Student: The target is protein-L-isoaspartate O-methyltransferase, with this sequence: MIIFVMIDPKVLDVMKKVKREDFLPDEYKKYAKADEPIPIGYGQTNSQPTTVAIMTTALDVKPHHKVLEVGTGSGWQAAILSKLARKVITIERIPELYRRAKNKLKNYKNVKVVLGNGYYGYKEEAPYDRIIVTAAARTIPKPLVEQLKDDGKMVIPVGTGVQRLLVVNKKGVIKDLGLFRFVPLHES

The starting design is a 64-residue minibinder: MYKIKDVTYQKIDEENGPIYIFIFRLSDGGELVVKLTDLDDDDDFEDIKEFVVKEAEKYLEEQQ

Computed backbone of the complex, before any changes:
């Protein structure tokens, strides 16, 4: 199976400016140049750079967009989105990761870091032009689809074990980007 | 219009076979990522590289 993904040069430019190492634990900063997921604690990872580039390109963010990220993690993806979008809401369920990311993101004026269960989105700021989910869902979460604008898109990995990375709008799946591995999205 | 400037690759060995990821840096500052799975284990890697380069060039011509 062969899959082709064109990466937006604007995304690559932002990823060069938002240094991955600034969002890693000190002991892992030396691995920042590796195209691999890097542990950040609590069974979570700072995502593989190629995966970040693919997802961010597929999300197709415009400067006037409001974006929801489900799974803040280290905060690196939120920081990248902040350079592409008007506003980023990022939600994290794990309190210690939330606190770390909030601190890392304190100087990103268009980013709001929220502690909560991202499976249900964040209704207070809905609707969203774009939603990105950085953890594997068993099925497409209906609450997230409901919080999309009518012309909105969501990028989300779906499946157990090995996931299919999907682009979804309110009408359904519009693109399949192939097989990836992600940490699980918790529904509870 | 897209001209390939550089090619890098990685091979990830999985229990279900190798995964190849090729990254082509393009003239407009973008990248083309090519991901291969479900290849024969006995394929020569140099033949795989040649095949992927040809397929990437065809794909890029189609994107005009």
């Amino acid at each position: 199976m062969i899959i082709f993904v064109m990466i937006d040069p604007k995304v690559l430019d932002v990823m060069k400016k938002v240094k991955r190492e600034d969002f890693l634990p000190d002991e892992y900063k030396k691995y920042a140049k590796a195209d691999e997921p890097i542990p950040i604690g609590y069974g979570q990872t700072n995502s593989q750079p190629t995966t970040v580039a693919i997802m961010t390109t597929a999300l197709d963010v415009k400067p006037h967009h409001k974006v929801l990220e489900v799974g803040t993690g280290s905060g690196w993806q939120a920081a990248i989105l902040s350079k592409l979008a008007r506003k980023v809401i990022t939600i994290e369920r794990i309190p210690e990761l939330y606190r770390r990311a909030k601190n890392k993101l304190k100087n990103y004026k268009n980013v709001k870091v929220v502690l909560g269960n991202g499976y249900y989105g964040y209704k207070e700021e809905a609707p969203y032009d774009r939603i990105i989910v950085t953890a594997a869902a068993r099925t497409i979460p209906k609450p997230l689809v409901e919080q999309l604008k009518d012309d909105g898109k969501m990028v989300i990995p779906v499946g157990t074990g090995v996931q299919r990375l999907l682009v979804v709008n309110k009408k359904g799946v519009i693109k399949d980007l192939g097989l990836f591995r992600f940490v699980p999205l918790h529904e509870s | 219009m897209y001209k390939i400037k550089d090619v890098t690759y990685q091979k990830i060995d999985e229990e279900n076979g190798p995964i190849y990821i090729f990254i082509f840096r393009l003239s407009d500052g973008g990248e083309l990522v090519v991901k291969l799975t479900d290849l024969d284990d006995d394929d020569d890697f140099e033949d795989i590289k040649e095949f992927v380069v040809k397929e990437a060039e065809k794909y890029l011509e189609e994107q005009q």

How does it sit?

Tutor: Its third strand runs alongside the target's N-terminal strand. Binder Glu31, Val33, Lys35 and Thr37 make backbone hydrogen bonds with target Ile7, Val5, Ile3 and Met1, respectively. Other binder side chains, from strand and helix alike, cover the target's hydrophobic Ile2, Phe4 and Met6. All structures and outcomes here are computational predictions, not experimental measurements.

Student: The first round combines Tyr2→Glu, Val34→Ile and Asp38→Tyr. Binder Tyr2 rests on target Met6, Val34 meets target Ile2 and Phe4, and Asp38 grazes target Met1. What happens?

Tutor: The design ranks lower than the start. Glu2 has no steady contact, Ile34 and Tyr38 keep their predecessors' partners, and binder Val33 loses target Thr50. Uncovering Met6 may contribute, but the swaps cannot be separated.

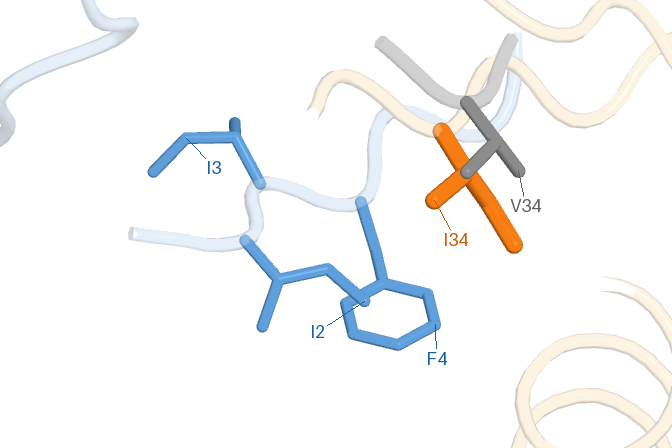
Val34→Ile beside target Ile2, Ile3 and Phe4, with the old side chain gray, the new one orange and target residues blue. These views use one predicted model apiece and draw its polar contacts as dashes; the description keeps to bonds found in a majority of the models.

Student: What about Tyr59→Leu, where the binder's helix lies against target Phe4?

Tutor: The calculation disfavors it. Leu59 still reaches Phe4, but a flat aromatic ring probably covers that side chain better than a smaller, branched one.

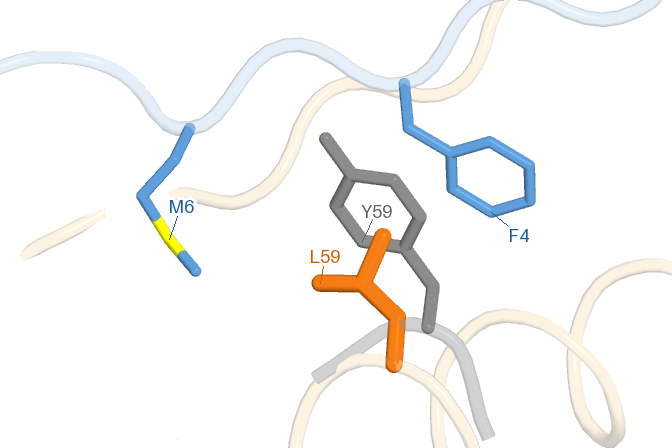
Tyr59→Leu near target Phe4 and Met6.

Student: Binder Glu14, in a loop, forms a salt bridge with target Arg181. How does Glu14→Leu fare?

Tutor: It ranks higher and becomes the running best. Leu14 settles against target Val162, and binder Ile19 gains target Leu179. An exposed salt bridge competes with water and is often worth little, so burying hydrophobic surface plausibly outweighs its loss.

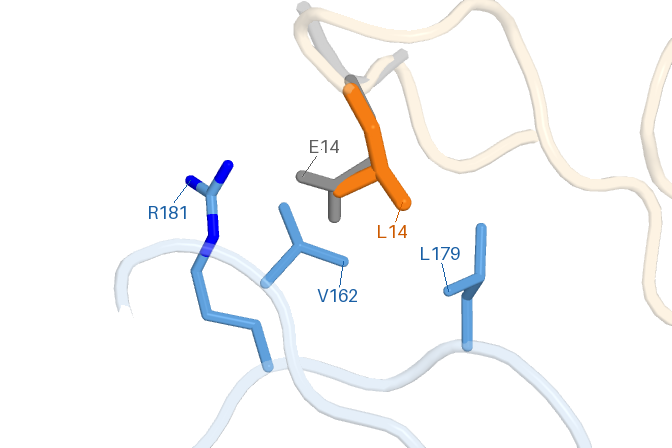
Glu14→Leu with target Val162, Leu179 and Arg181, the old binder laid onto the new pose.

Student: And Glu55→Tyr? That binder glutamate leans from the helix onto target Ile2 and Phe4.

Tutor: It is predicted to destabilize the complex greatly. Tyr55 touches the same residues, so the contacts don't explain the drop. Perhaps a rigid ring fits poorly where glutamate can bend.

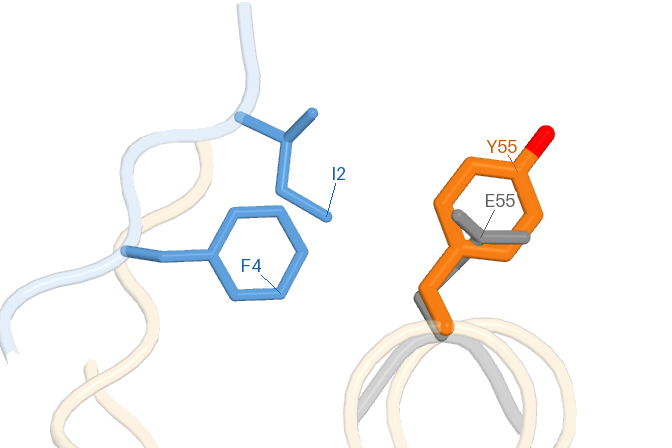
Glu55→Tyr beside target Ile2 and Phe4.

Student: Next come Asn16→Leu, Leu32→Gly and Gln63→Thr. Binder Leu32 contacts target Met6, while Asn16 only brushes target Val162 and Gln63 brushes Met6.

Tutor: This ranks far lower, and the model cannot place the binder reliably. Glycine removes a hydrophobic side chain and tends to loosen a strand, which makes it a suspect, though the other swaps may share the blame.

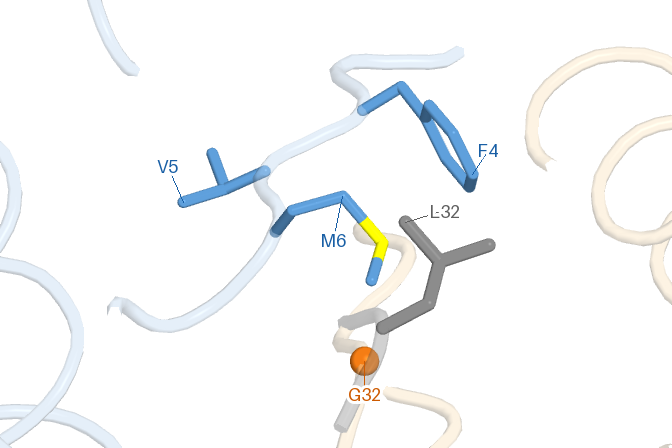
Leu32→Gly near target Phe4, Val5 and Met6.

Student: Binder Gln10, on the first strand, hydrogen-bonds to target Asp35 and Gln48. What does Gln10→Arg do?

Tutor: The calculation disfavors it here. Arg10 forms salt bridges with target Asp35 and Glu36 and bonds to the Asp35 backbone, while binder Tyr59 and Leu60 gain target Met6. Giving up the Gln48 bond may cost something, but the contacts offer no clear explanation.

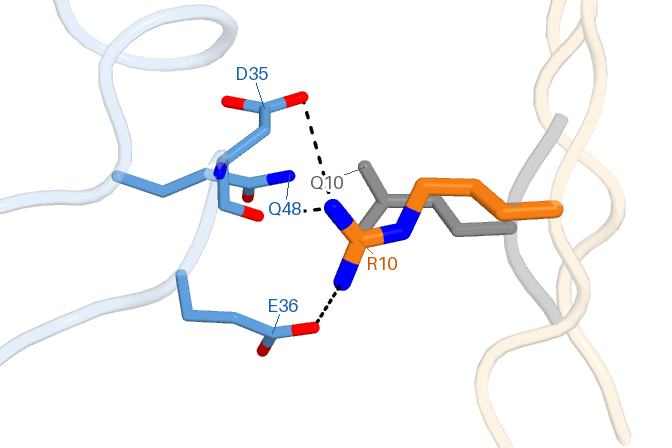
Gln10→Arg among target Asp35, Glu36 and Gln48.

Student: What about Leu32→Glu, Leu36→Ile and Ala56→Ser together? Binder Leu32 covers target Met6, Leu36 covers target Ile2, and Ala56 just reaches target Phe4.

Tutor: The set is predicted to be strongly deleterious, and no trustworthy arrangement emerges. A charge and a hydroxyl beside the target's hydrophobic strand would probably be costly to bury, although no swap is isolated.

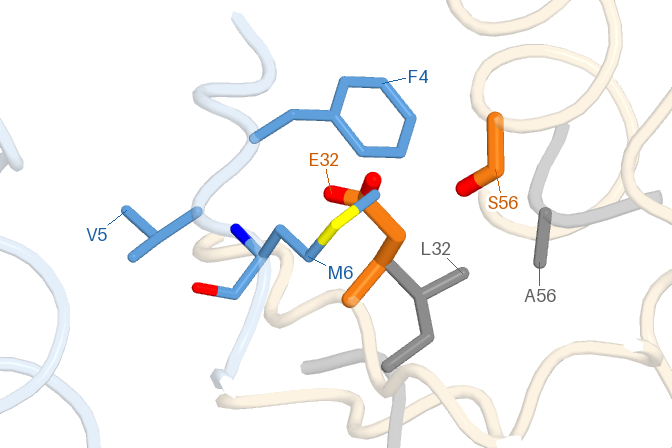
Leu32→Glu and Ala56→Ser near target Phe4, Val5 and Met6.

Student: Now Val34→Leu alone, at the binder position facing target Ile2 and Phe4?

Tutor: It ranks far lower, with the binder's placement left uncertain. Leucine is larger and lacks valine's strand-favoring branch next to the backbone. Since Ile34 also appears in a lower-ranking design, the space may suit only a compact side chain.

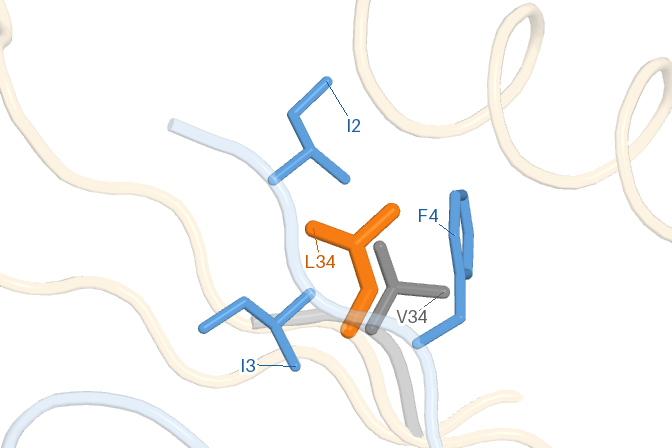
Val34→Leu beside target Ile2, Ile3 and Phe4.

Student: Consider Gln10→Glu, Val33→Ile and Lys35→His. Binder Gln10 bonds to target Asp35 and Gln48. Besides their strand pairing, Val33 touches target Ile7 and Thr50, and Lys35 meets target Phe180 and bonds to the Leu179 backbone.

Tutor: The calculation strongly disfavors them. The pairing survives and Ile33 adds target Ile54, but Glu10 keeps only Gln48, and His35 keeps Phe180 without the Leu179 bond. That loss could matter, as could placing an acid near the target's Asp35 and Glu36.

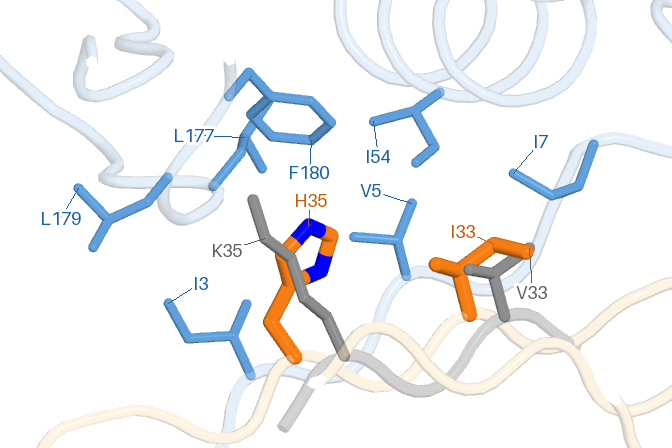
Lys35→His and Val33→Ile with target Ile3, Val5, Ile7, Ile54, Leu177, Leu179 and Phe180.

Student: How about Leu14→Ile, Leu32→Ile and Gln63→Asn? Binder Leu14 sits on target Val162 and Leu32 on target Met6, which Gln63 skims.

Tutor: Together they are predicted to be highly destabilizing. Each keeps its partner, yet binder Tyr2 and Leu26 both lose Met6. Altered branching may disturb the cluster around that methionine, though no single swap can be held responsible.

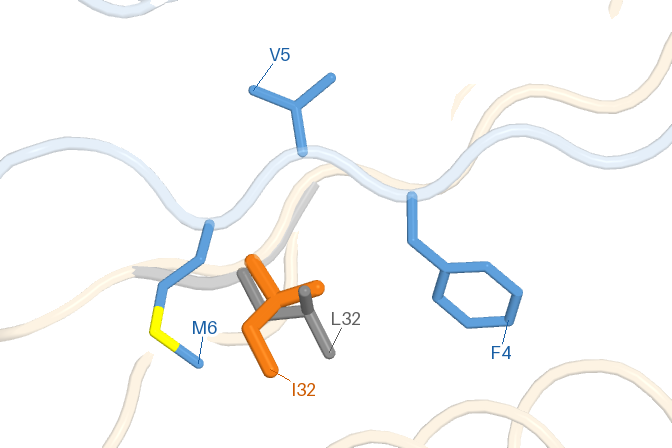
Leu32→Ile near target Phe4, Val5 and Met6.

Student: Then Lys35→Gln, Asp38→Gly and Phe51→Tyr? Binder Lys35 pairs with target Ile3, touches Phe180 and bonds to the Leu179 backbone. Binder Asp38 and Phe51 have only glancing contact with target Met1 and Ile2, respectively.

Tutor: This is predicted to be beneficial, and all three swaps join Leu14 in the running best. Gln35 keeps the hydrogen bonds and lies against target Gly178 and Leu179 instead of Phe180. Gly38 has no steady contact, and Tyr51 stays marginal. Target Met6 gains binder Leu60 and Gln63 but loses Leu26. A neutral amide may fit more comfortably than a charged lysine, but the credit belongs to the set.

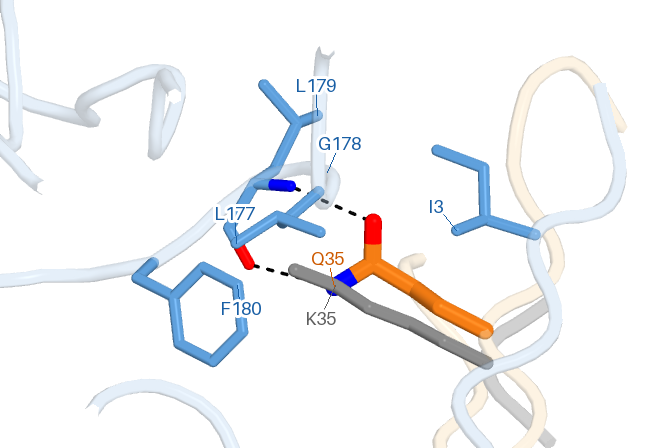
Lys35→Gln with target Ile3, Leu177, Gly178, Leu179 and Phe180.

Student: What follows from Leu36→Pro, given that binder Leu36 rests on target Ile2?

Tutor: It is predicted to be about neutral, so leucine stays. Pro36 only grazes target Met1 and Ile2. Binder Ile21 gains target Phe180, Tyr51 gains Ile2, and Thr37 adds a bond to the Met1 backbone. Meanwhile binder Val33, Val34 and Glu55 lose target Thr50, Ile2 and Phe4, respectively. Gains and losses seem to cancel.

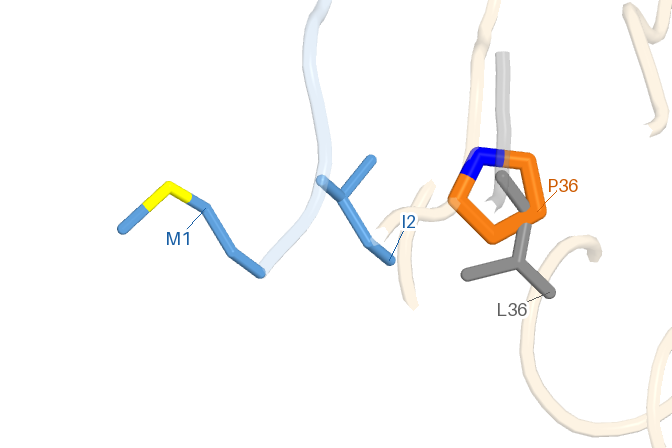
Leu36→Pro beside target Met1 and Ile2.

Student: In the present running best, binder Gln10 makes only faint contact with target Asp35 and Gln48. What does Gln10→Arg do in this setting?

Tutor: This time it ranks higher and is carried forward. Arg10 bonds to the target's Asp35 backbone and forms a salt bridge with Glu36. Binder Tyr59 gains target Met6, while Gln63 loses it and Val33 loses target Thr50. In the earlier round, arginine displaces a glutamine with hydrogen bonds of its own. Here there is little to give up, which may explain the reversal.

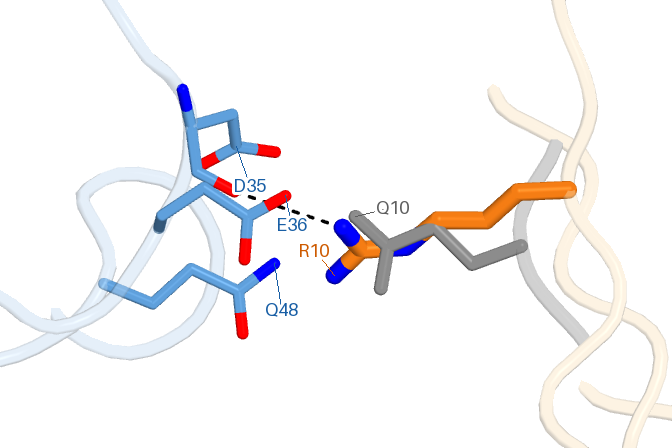
Gln10→Arg with target Asp35, Glu36 and Gln48.

Student: Take Arg10→Lys, Glu31→Gln and Leu60→Trp. Binder Arg10 holds target Asp35 and Glu36, Glu31 pairs with target Ile7 and touches it and Leu12, and Leu60 meets target Met6.

Tutor: The combination is predicted to destabilize the complex. Lys10 keeps the salt bridge but not the backbone bond. Gln31 and Trp60 retain the old contacts, while binder Tyr2 loses Met6. Lysine's more limited hydrogen bonding or crowding by tryptophan could each contribute.

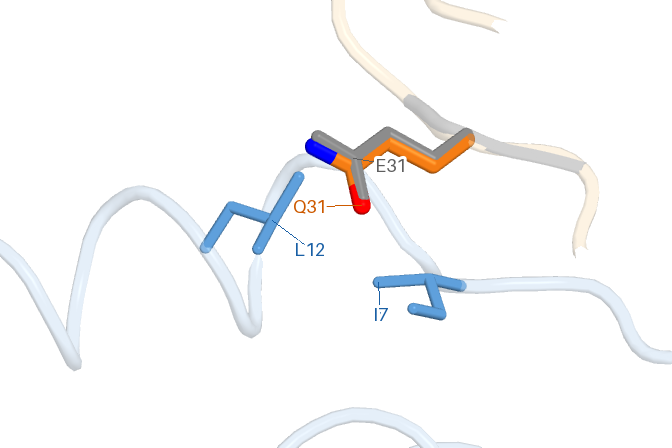
Glu31→Gln beside target Ile7 and Leu12.

Student: Binder Tyr59 now spans target Phe4 and Met6. What about Tyr59→Phe?

Tutor: The ranking hardly moves, and tyrosine stays. Phe59 touches both residues too. Alongside the leucine result, this suggests that the ring matters and the hydroxyl adds little.

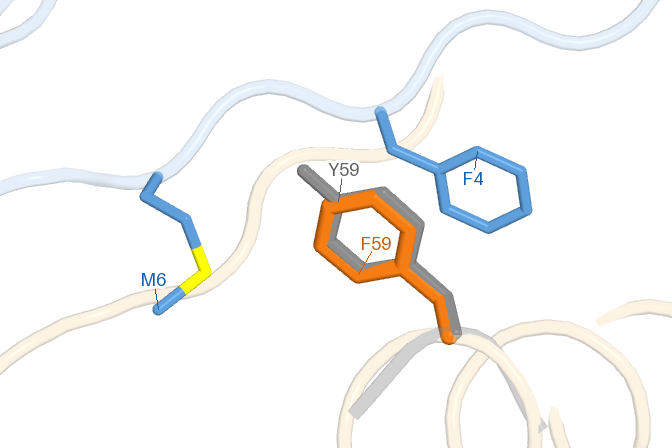
Tyr59→Phe near target Phe4 and Met6.

Student: And Glu15→Asp, at a binder loop position with no lasting target contact?

Tutor: It is predicted to be neutral and is not kept. Asp15 preserves the charge and likewise stays clear of the target. Binder Arg10 loses its bond to the target's Asp35 backbone, hinting that this bond alone is not decisive.

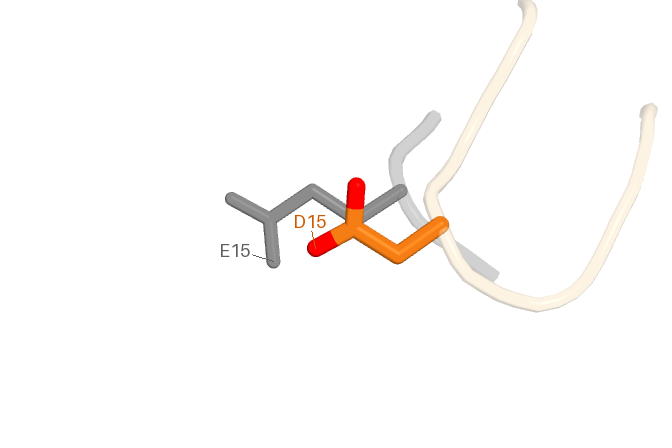
Glu15→Asp, with no target residue close enough to be drawn.

Student: Binder Asp40 is another loop residue without a steady partner on the target. How does Asp40→Pro do?

Tutor: It ranks about the same, leaving the running best unchanged. Pro40 finds no partner either, and the loop apparently tolerates its stiffer backbone.

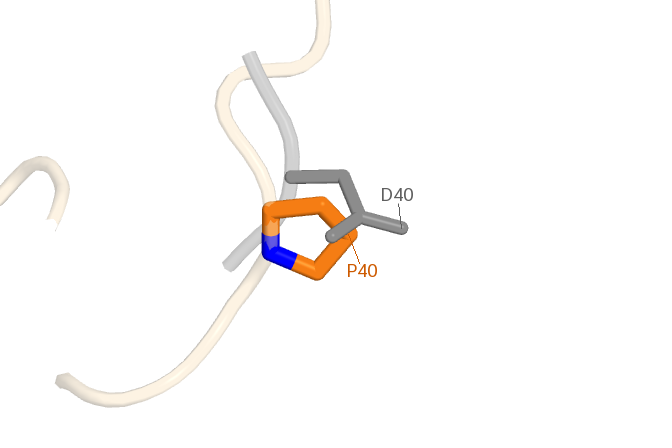
Asp40→Pro, with no target residue near enough to show.

Student: Which design is best overall?

Tutor: The one carrying Gln10→Arg, Glu14→Leu, Lys35→Gln, Asp38→Gly and Phe51→Tyr. It ranks far higher than the start, and its interface is predicted with confidence. Its sequence is: MYKIKDVTYRKIDLENGPIYIFIFRLSDGGELVVQLTGLDDDDDFEDIKEYVVKEAEKYLEEQQ

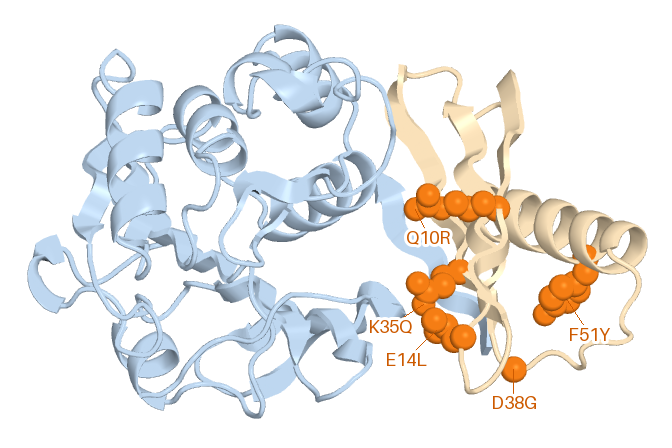
The whole final complex, with the target pale blue, the binder pale orange and the side chains that differ from the start as orange spheres.

Student: So what does this target want from a binder?

Tutor: The predictions favor a strand paired with the target's N-terminal backbone through binder positions 31, 33, 35 and 37. They favor closely fitted cover for target Ile2, Phe4 and Met6: compact valine at binder position 34, an aromatic ring at 59, and glutamate over tyrosine at 55. Binder Tyr2, Leu32 and Leu60 also seem worth keeping, though that evidence comes from combined swaps.

Beyond that strand, they favor leucine at binder position 14 against target Val162. Glutamine at 35, reaching the target's Leu179 backbone, is favored as part of a set, and arginine at 10, facing target Glu36, only in the later setting. They argue against extra bulk at 34 or 55 and, less certainly, against glycine or a charge at 32. The swaps at binder loop positions 15 and 40, away from the target, make little predicted difference.